Scientist: The target is a zeta toxin family protein from Mucilaginibacter rubeus: MTLNNPQLLIVAGPNGAGKSAFSKDLSAAGASIFDADKEAVKIEALYPGLPGESVSYAVEQYFQDCVTQALKNKTDLTVETNLRDAGLMNIVTRFKENDYVASVIYIGLADVKQSMDRVTAQVKRGGHFVDTGSIYYNYIEGLKNF

The starting minibinder is: MFRDNDDVTIIMIHAYHLDISKEERSKIASLIKEILRRSNRNKEIIQELSGTLKTGNPDDLLKKLEEILKKLE

Modelled complex:
């Protein structure tokens, strides 16, 4: 069996794009998959009432640990993101310097309305609520940063 | 901007037509992974793959992905 360079896979797109379904199918067996929204939900469940800034800090610390462990162990990492800021490019550079192959897969939606409609449907099925302003911001900024 | 970075494999998938089964999505993902593996970062193949994925027409998508894979044997 031939060993390949480890992979950094970024699965990006607006809210409601289907990132988690695609990231699961696209990731190699055994890859760690980081999803900031999923981690935030876990933290909120463990510590009800924790201020949003504290939840964000904890999620960021967990992300940094995932990055450190992947690089230390030379293991595959998948990151799901809205790509709402450009800071992830620094992470990509760091992985490339460690002989990773980096790929970005952007799952696009036709417009912001499609994103909002898909989130509304997800919430009706028990999914995580996302406010309209955040959906709009994530759509616009994510596509801009891609 | 990622799209202008030669060092990063970049693909856009158009999701709005992909009201498809889990099995079909898994098949698409499998084809994408195998094409990426065999292409070995070939820019022309990756651009063709990305262009194919942007159509978002599931009736054509599997056939077109299989055609790309055939080029790579």
């Amino acid at each position: 069996m031939t060993l390949n360079n480890p992979q950094l896979l970024i699965v990006a797109g607006p809210n409601g794009a289907g990132k988690s379904a695609f990231s699961k199918d696209l990731s190699a067996a055994g890859a760690s998959i980081f999803d900031a929204d999923k981690e935030a939900v876990k933290i909120e469940a463990l510590y009800p009432g924790l201020p949003g800034e504290s939840v964000s800090y904890a999620v960021e610390q967990y992300f940094q640990d995932c990055v450190t462990q992947a690089l230390k162990n030379k293991t595959d990492l998948t990151v799901e993101t809205n790509l709402r800021d450009a800071g992830l490019m620094n992470i990509v550079t760091r992985f490339k310097e460690n002989d990773y192959v980096a790929s970005v897969i952007y799952i696009g939606l036709a417009d912001v309305k499609q994103s909002m409609d898909r989130v509304t449907a997800q919430v009706k099925r028990g999914g995580h609520f996302v406010d309209t302003g955040s959906i709009y911001y994530n759509y616009i900024e994510g596509l801009k940063n891609f | 901007m990622f799209r202008d970075n030669d060092d990063v494999t970049i693909i856009m998938i158009h999701a709005y037509h992909l009201d498809i089964s889990k099995e079909e999505r898994s098949k698409i993902a499998s084809l994408i992974k195998e094409i990426l593996r065999r292409s070995n970062r070939n820019k022309e193949i990756i651009q063709e793959l990305s262009g194919t994925l942007k159509t978002g027409n599931p009736d054509d998508l599997l056939k077109k992905l299989e055609e790309i894979l055939k080029k790579l044997e």

Colleague: The structures and binding effects are computed rather than measured, and could be mistaken.

Scientist: Does the binder substitution T9N leave binding intact?

Colleague: Yes, and it is predicted to improve it. T9 sits in the binder's strand, pairing its backbone with target A102 and V104 and resting against S103. Asparagine keeps all that and adds a hydrogen bond to target S103, probably because its amide reaches farther than threonine's hydroxyl. That may outweigh the loss of binder K33's bond to the target D25 backbone. This variant becomes the parent for the next round.

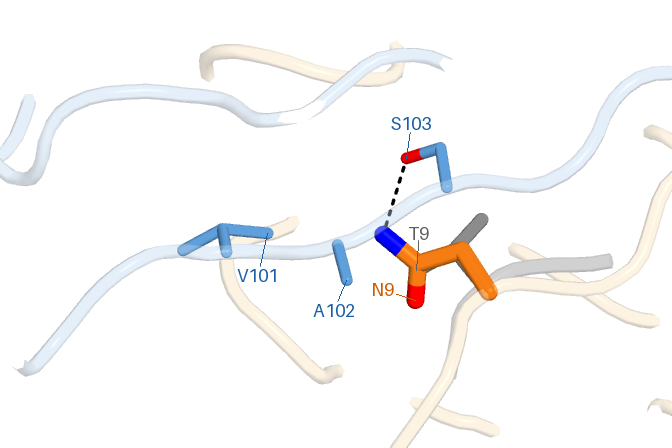
T9N beside target V101, A102 and S103, with the old side chain gray, the new one orange and target residues blue. These views use one predicted model apiece and draw its polar contacts as dashes; the description keeps to bonds found in a majority of the models.

Scientist: Should M1S with L18S be considered a downgrade from the parent?

Colleague: Yes, a predicted downgrade. In the binder's loops, either residue at position 1 only grazes the target, while S18 gives up leucine's faint contact with target R118. Binder F2 also loses target V92. Losing hydrophobic bulk may matter, but neither substitution can be singled out, and both are dropped.

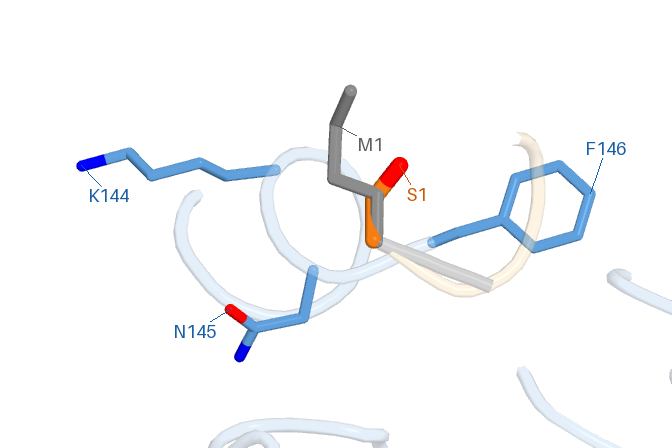
M1S with target K144, N145 and F146.

Scientist: Hypothetically, would I11V with A29F make binding worse or better?

Colleague: Neither, by prediction. In the strand, valine preserves isoleucine's backbone bonds to target V104 and Y106 and its contact with I105. On the binder's helix, F29 adds target F22 to alanine's contacts with D25 and L26, but binder R25 loses F22, so this may be just an exchange. The parent stays.

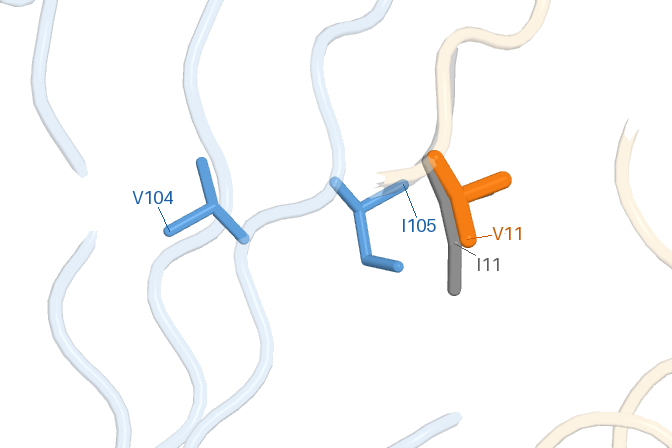
I11V with target V104 and I105.

Scientist: Would F2G hurt the binder's grip?

Colleague: No, binding is expected to hold steady. The ring of binder F2 nestles among target L83, L88, M89, V92, V104 and F146. Glycine loses that packing, and the loop's backbone bonds to target N145 and F146 go too. Binder M1 picks up target M89, but the contacts don't really explain why so much can go at no apparent cost. The parent keeps F2.

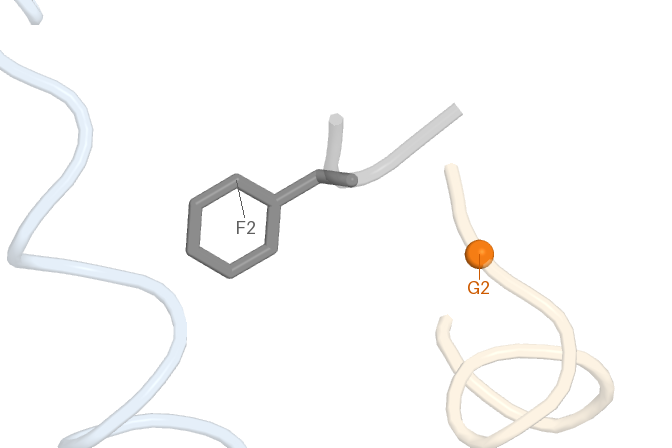
F2G, with the old binder laid onto the new pose.

Scientist: Does I32F leave binding unchanged?

Colleague: No, predicted binding drops sharply. Both side chains lean from the binder's helix onto target L26. Elsewhere, binder F2 and D7 lose their packing against target V92 and K96. My inference is that the larger, rigid ring fits poorly in a space suited to isoleucine. I32 stays.

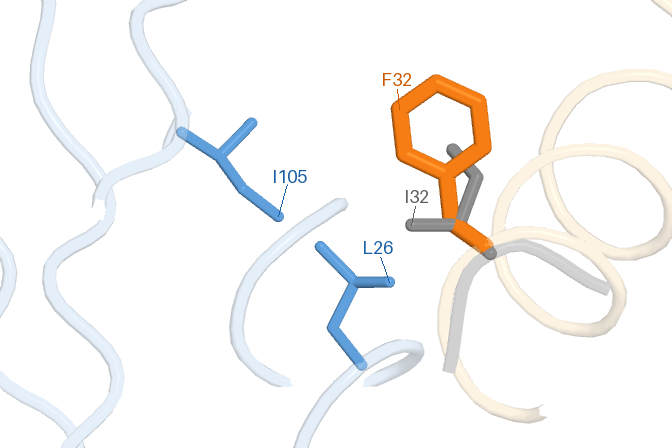
I32F with target L26 and I105.

Scientist: How would F2N change the interaction?

Colleague: It likely wouldn't, according to the prediction. Polar asparagine finds no lasting hold on the hydrophobic patch that phenylalanine covers, although binder M1 gains a backbone bond to target N145. Together with F2G, this suggests the ring contributes less than its many contacts imply. The parent is unchanged.

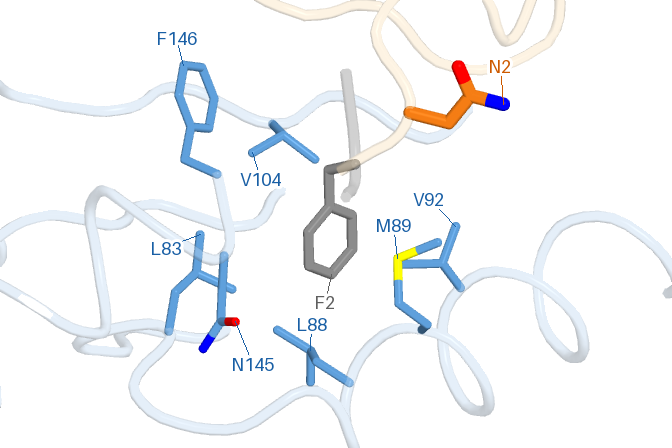
F2N with target residues including L83, L88, M89, V92 and F146.

Scientist: Does M1Q with K33L leave binding intact?

Colleague: Yes, predicted binding is essentially untouched. Where methionine only skims the surface, Q1 hydrogen-bonds to the target K144 backbone and meets F146. On the helix, L33 still touches target L26 but cannot make lysine's bond to the S27 backbone. The effects may cancel or both be small, and neither substitution is kept.

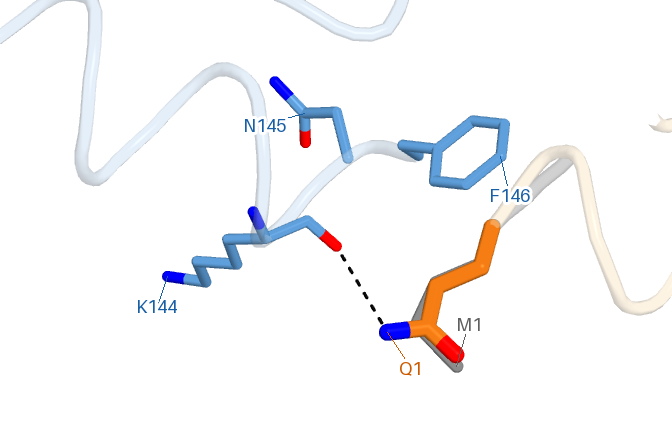
M1Q with target K144, N145 and F146.

Scientist: Is N5Y a downgrade from the parent?

Colleague: No, it is predicted to be a lateral move. In the binder's opening loop, asparagine just brushes target M89. Tyrosine lies against target M89 and V92 and hydrogen-bonds to T93 and the M89 backbone. However, binder D7 and V8 lose packing against target K96 and S103, perhaps offsetting the gain. The parent stands.

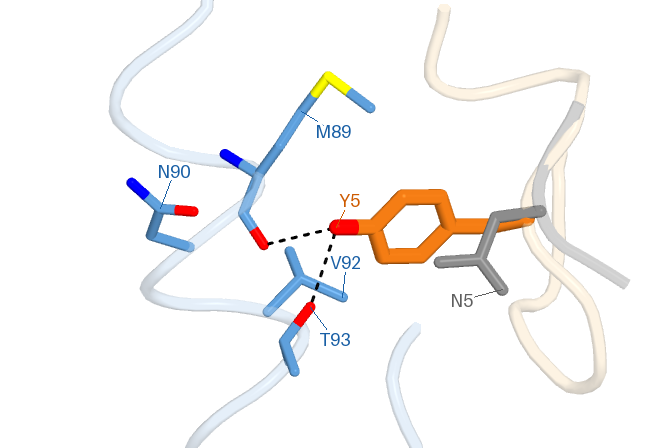
N5Y with target M89, N90, V92 and T93.

Scientist: Would L18D with R38H make binding worse or better?

Colleague: Worse, in the prediction. D18 turns a glancing contact with target R118 into a salt bridge, while binder position 38 has no stable contact either way. An exposed salt bridge often gains little over water, and R38H might affect the binder's own helix, but this round cannot separate the two. Both are discarded.

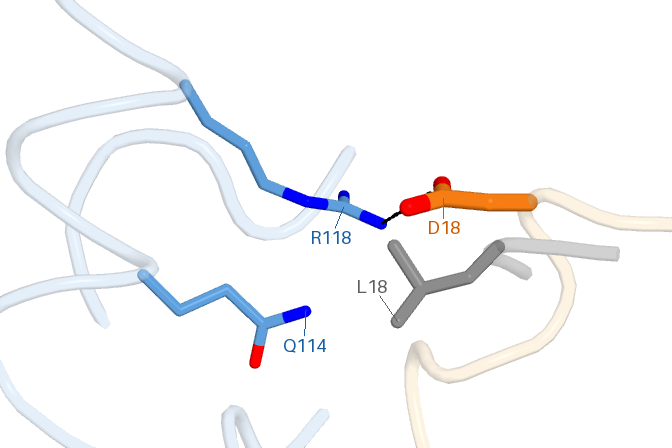
L18D with target Q114 and R118.

Scientist: Would R3E with I13K hurt the grip?

Colleague: Yes, it is expected to weaken greatly. E3 loses arginine's backbone bond and packing with target F146. In the strand, K13 keeps the backbone bonds to target Y106 and G108, but its side chain shifts from I105 to F22. A charge in such hydrophobic surroundings is plausibly costly, though the loosened loop could contribute too. Neither goes forward.

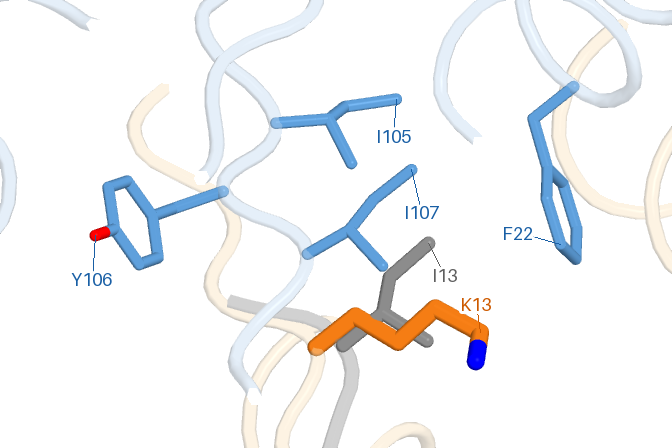
I13K with target F22, I105, Y106 and I107.

Scientist: Does N40D leave binding unchanged?

Colleague: No, predicted binding goes up. N40, in the loop after the binder's helix, has no lasting target contact, whereas aspartate settles against target V101. Its negative charge may also suit nearby target K96. Binder R25 gains a salt bridge to target D25, but that also appears in variants that fare worse, so it is a poor explanation. N40D joins T9N in the parent.

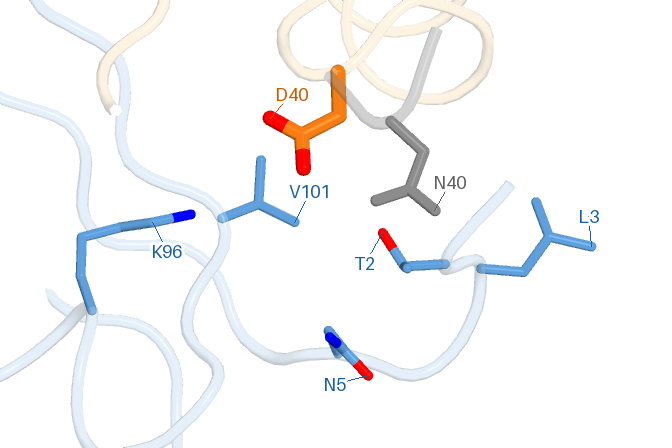
N40D with target residues including K96 and V101.

Scientist: How would H14Q with K33R change the interaction?

Colleague: The prediction shows little change. Binder position 14 remains at the fringe, near target G108. Lysine at binder position 33 touches only target L26, while arginine extends to S27 and A28 and hydrogen-bonds with Q7 and the L26 backbone. Either those contacts add little or H14Q offsets them. The parent stays.

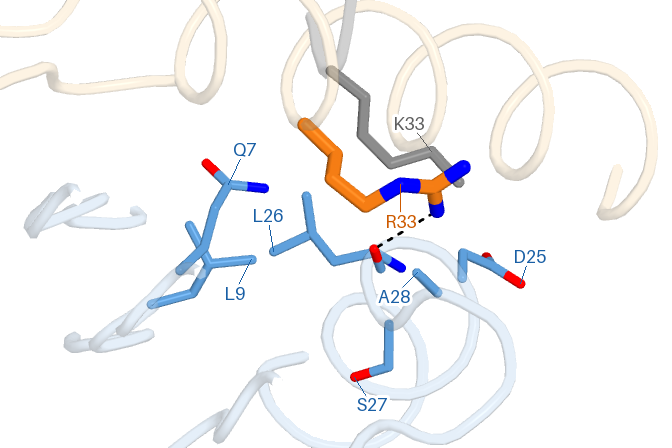
K33R with target residues including Q7, L26, S27 and A28.

Scientist: Does S39I leave binding intact?

Colleague: No, it severely impairs predicted binding. Neither residue holds on to the target, so the contacts don't explain it. Position 39 comes just after the binder's helix, where a small polar serine may support a turn that branched isoleucine cannot. S39 is retained.

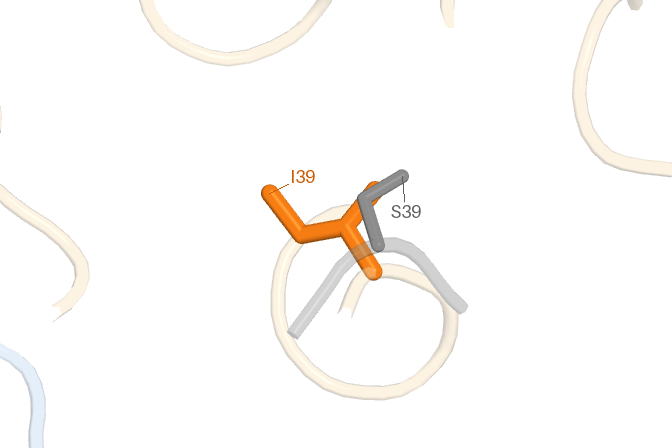
S39I on the binder.

Scientist: Should H14Q with L18D count as a downgrade?

Colleague: Yes, a large predicted downgrade. Q14, like histidine, only grazes the target. But in this parent binder L18 lies against target F22 and I107, and aspartate abandons both. Binder D19 also loses its salt bridge to target R118. Losing that hydrophobic cover seems the likelier cause, although L18D is not isolated here. Both are dropped.

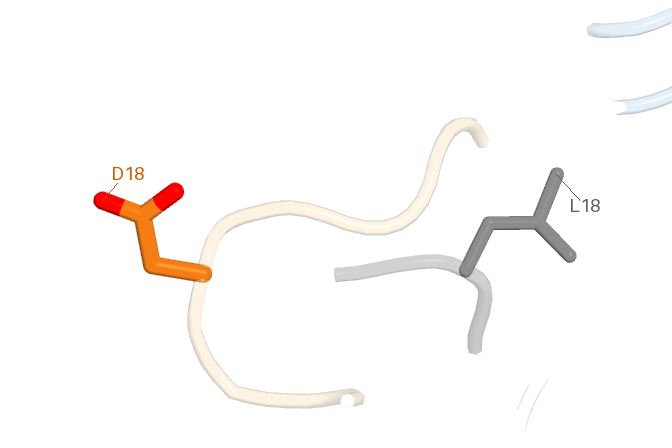
L18D, with the old binder laid onto the new pose.

Scientist: Would M1N make this binder worse or better?

Colleague: Neither, as modelled. Asparagine keeps methionine's contact with target N145 and adds F146, with nothing else changing. A chain end is often mobile, which may be why the extra contact counts for little. The parent keeps M1.

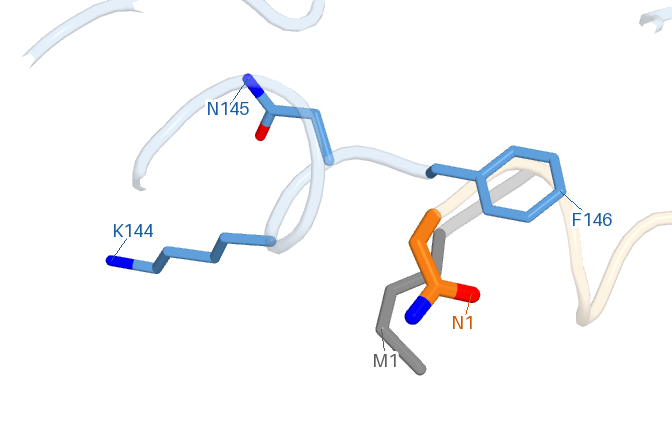
M1N with target K144, N145 and F146.

Scientist: Would I13L hurt the binder's grip?

Colleague: Yes, the predicted grip is far weaker. Leucine retains the backbone bonds to target Y106 and G108 and the packing with F22 and I107, even adding I105. Around it, though, binder H17 replaces L18 against target F22. The local contacts don't explain so large a loss, but moving the side chain's branch point may disturb the strand and the loop beyond it. I13 stays.

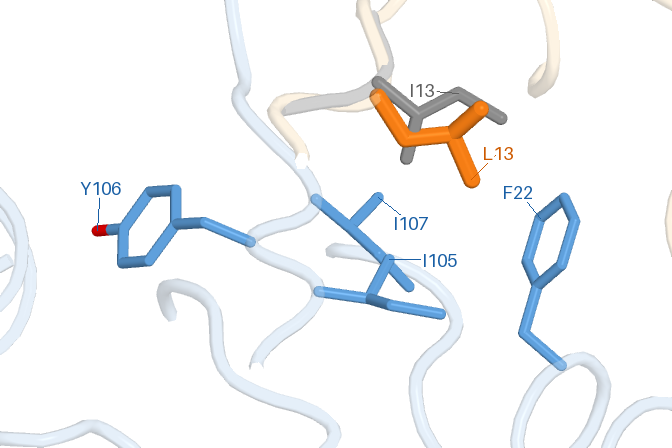
I13L with target F22, I105, Y106 and I107.

Scientist: Does I10A with K33R leave binding unchanged?

Colleague: No, computed binding goes up. In the strand, the smaller A10 keeps target F146 but lets go of V104. R33 again reaches beyond target L26 to Q7, S27 and A28. Binder A29 now meets target F22, and binder L36 meets target S103 and I105, suggesting a better-seated helix. Since K33R brings no gain alongside H14Q and I10A never appears alone, the credit belongs to the pair. Both enter the parent.

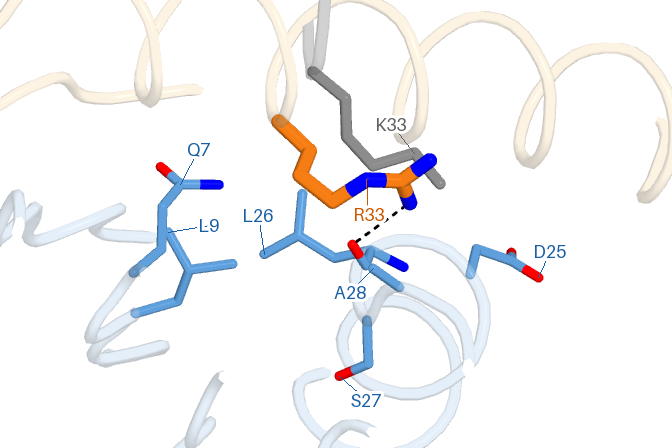
K33R with target Q7, L9, D25, L26, S27 and A28.

Scientist: How would H17V with L18D change the interaction?

Colleague: They are predicted to weaken it. Binder position 17 has no stable target contact before or after. D18 trades leucine's packing against target F22 and I107 for a salt bridge with R118, which looks like a poor exchange, though valine could also alter the loop. The parent stands.

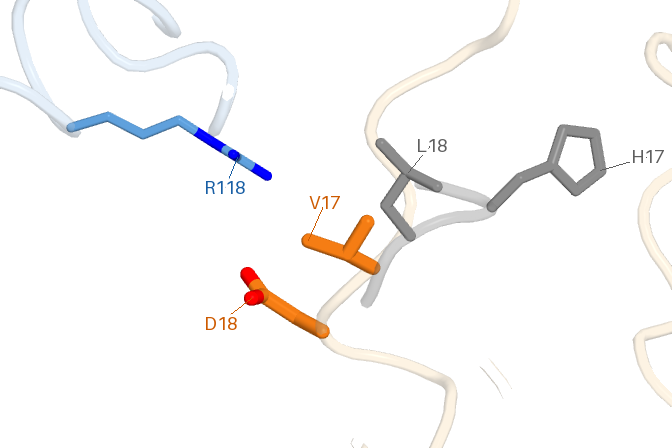
L18D and H17V with target R118, the old binder laid onto the new pose.

Scientist: Does M12L with H17V leave binding intact?

Colleague: Yes, it is essentially untouched in the prediction. Leucine takes over methionine's hydrophobic contacts from the strand to target Y106 and F146, and V17 again stays clear of the target. That tolerance points toward L18D as the trouble in the previous round. Neither substitution is adopted.

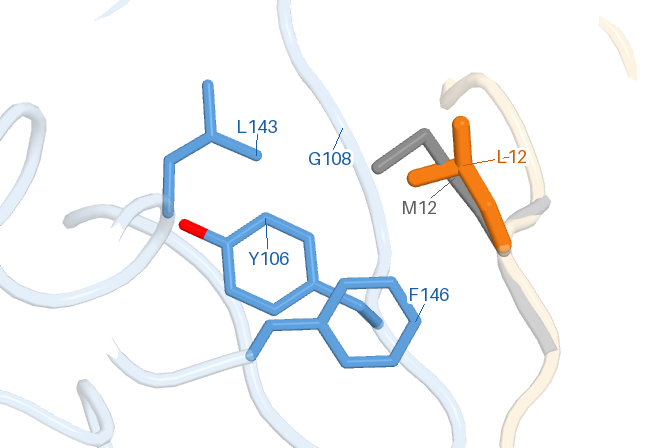
M12L with target Y106, G108, L143 and F146.

Scientist: Which design is best overall?

Colleague: The one carrying T9N, I10A, K33R and N40D. It is predicted to bind far better than the start, with a confidently modelled interface in which binder D40 forms a salt bridge with target K96. Its sequence is: MFRDNDDVNAIMIHAYHLDISKEERSKIASLIREILRRSDRNKEIIQELSGTLKTGNPDDLLKKLEEILKKLE

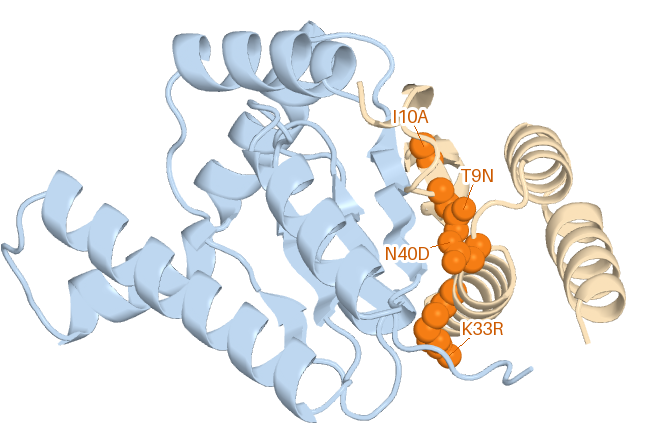
The final complex, with the target pale blue, the binder pale orange and side chains that differ from the start as orange spheres.

Scientist: What does this target want from a binder?

Colleague: The predictions favor a strand whose backbone, at binder positions 9, 11, 13 and 15, pairs with the target from A102 to G108, with asparagine at 9 to hydrogen-bond to target S103. Beside it, they favor aliphatic side chains over target F22, L26 and I107, supplied by binder I13, L18 and I32. Shape seems to count as much as hydrophobicity there. They also favor aspartate at binder position 40, near target K96, and alanine at 10 combined with arginine at 33.

On the binder, they argue against leucine at 13, phenylalanine at 32 and isoleucine in place of S39, even though that serine makes no lasting target contact. Lysine at 13 and serine or aspartate at 18 also look unfavorable, although they appear only in paired substitutions. Binder positions 1, 2 and 5 are more forgiving, and adding contacts at 1 or 5 brings no predicted gain.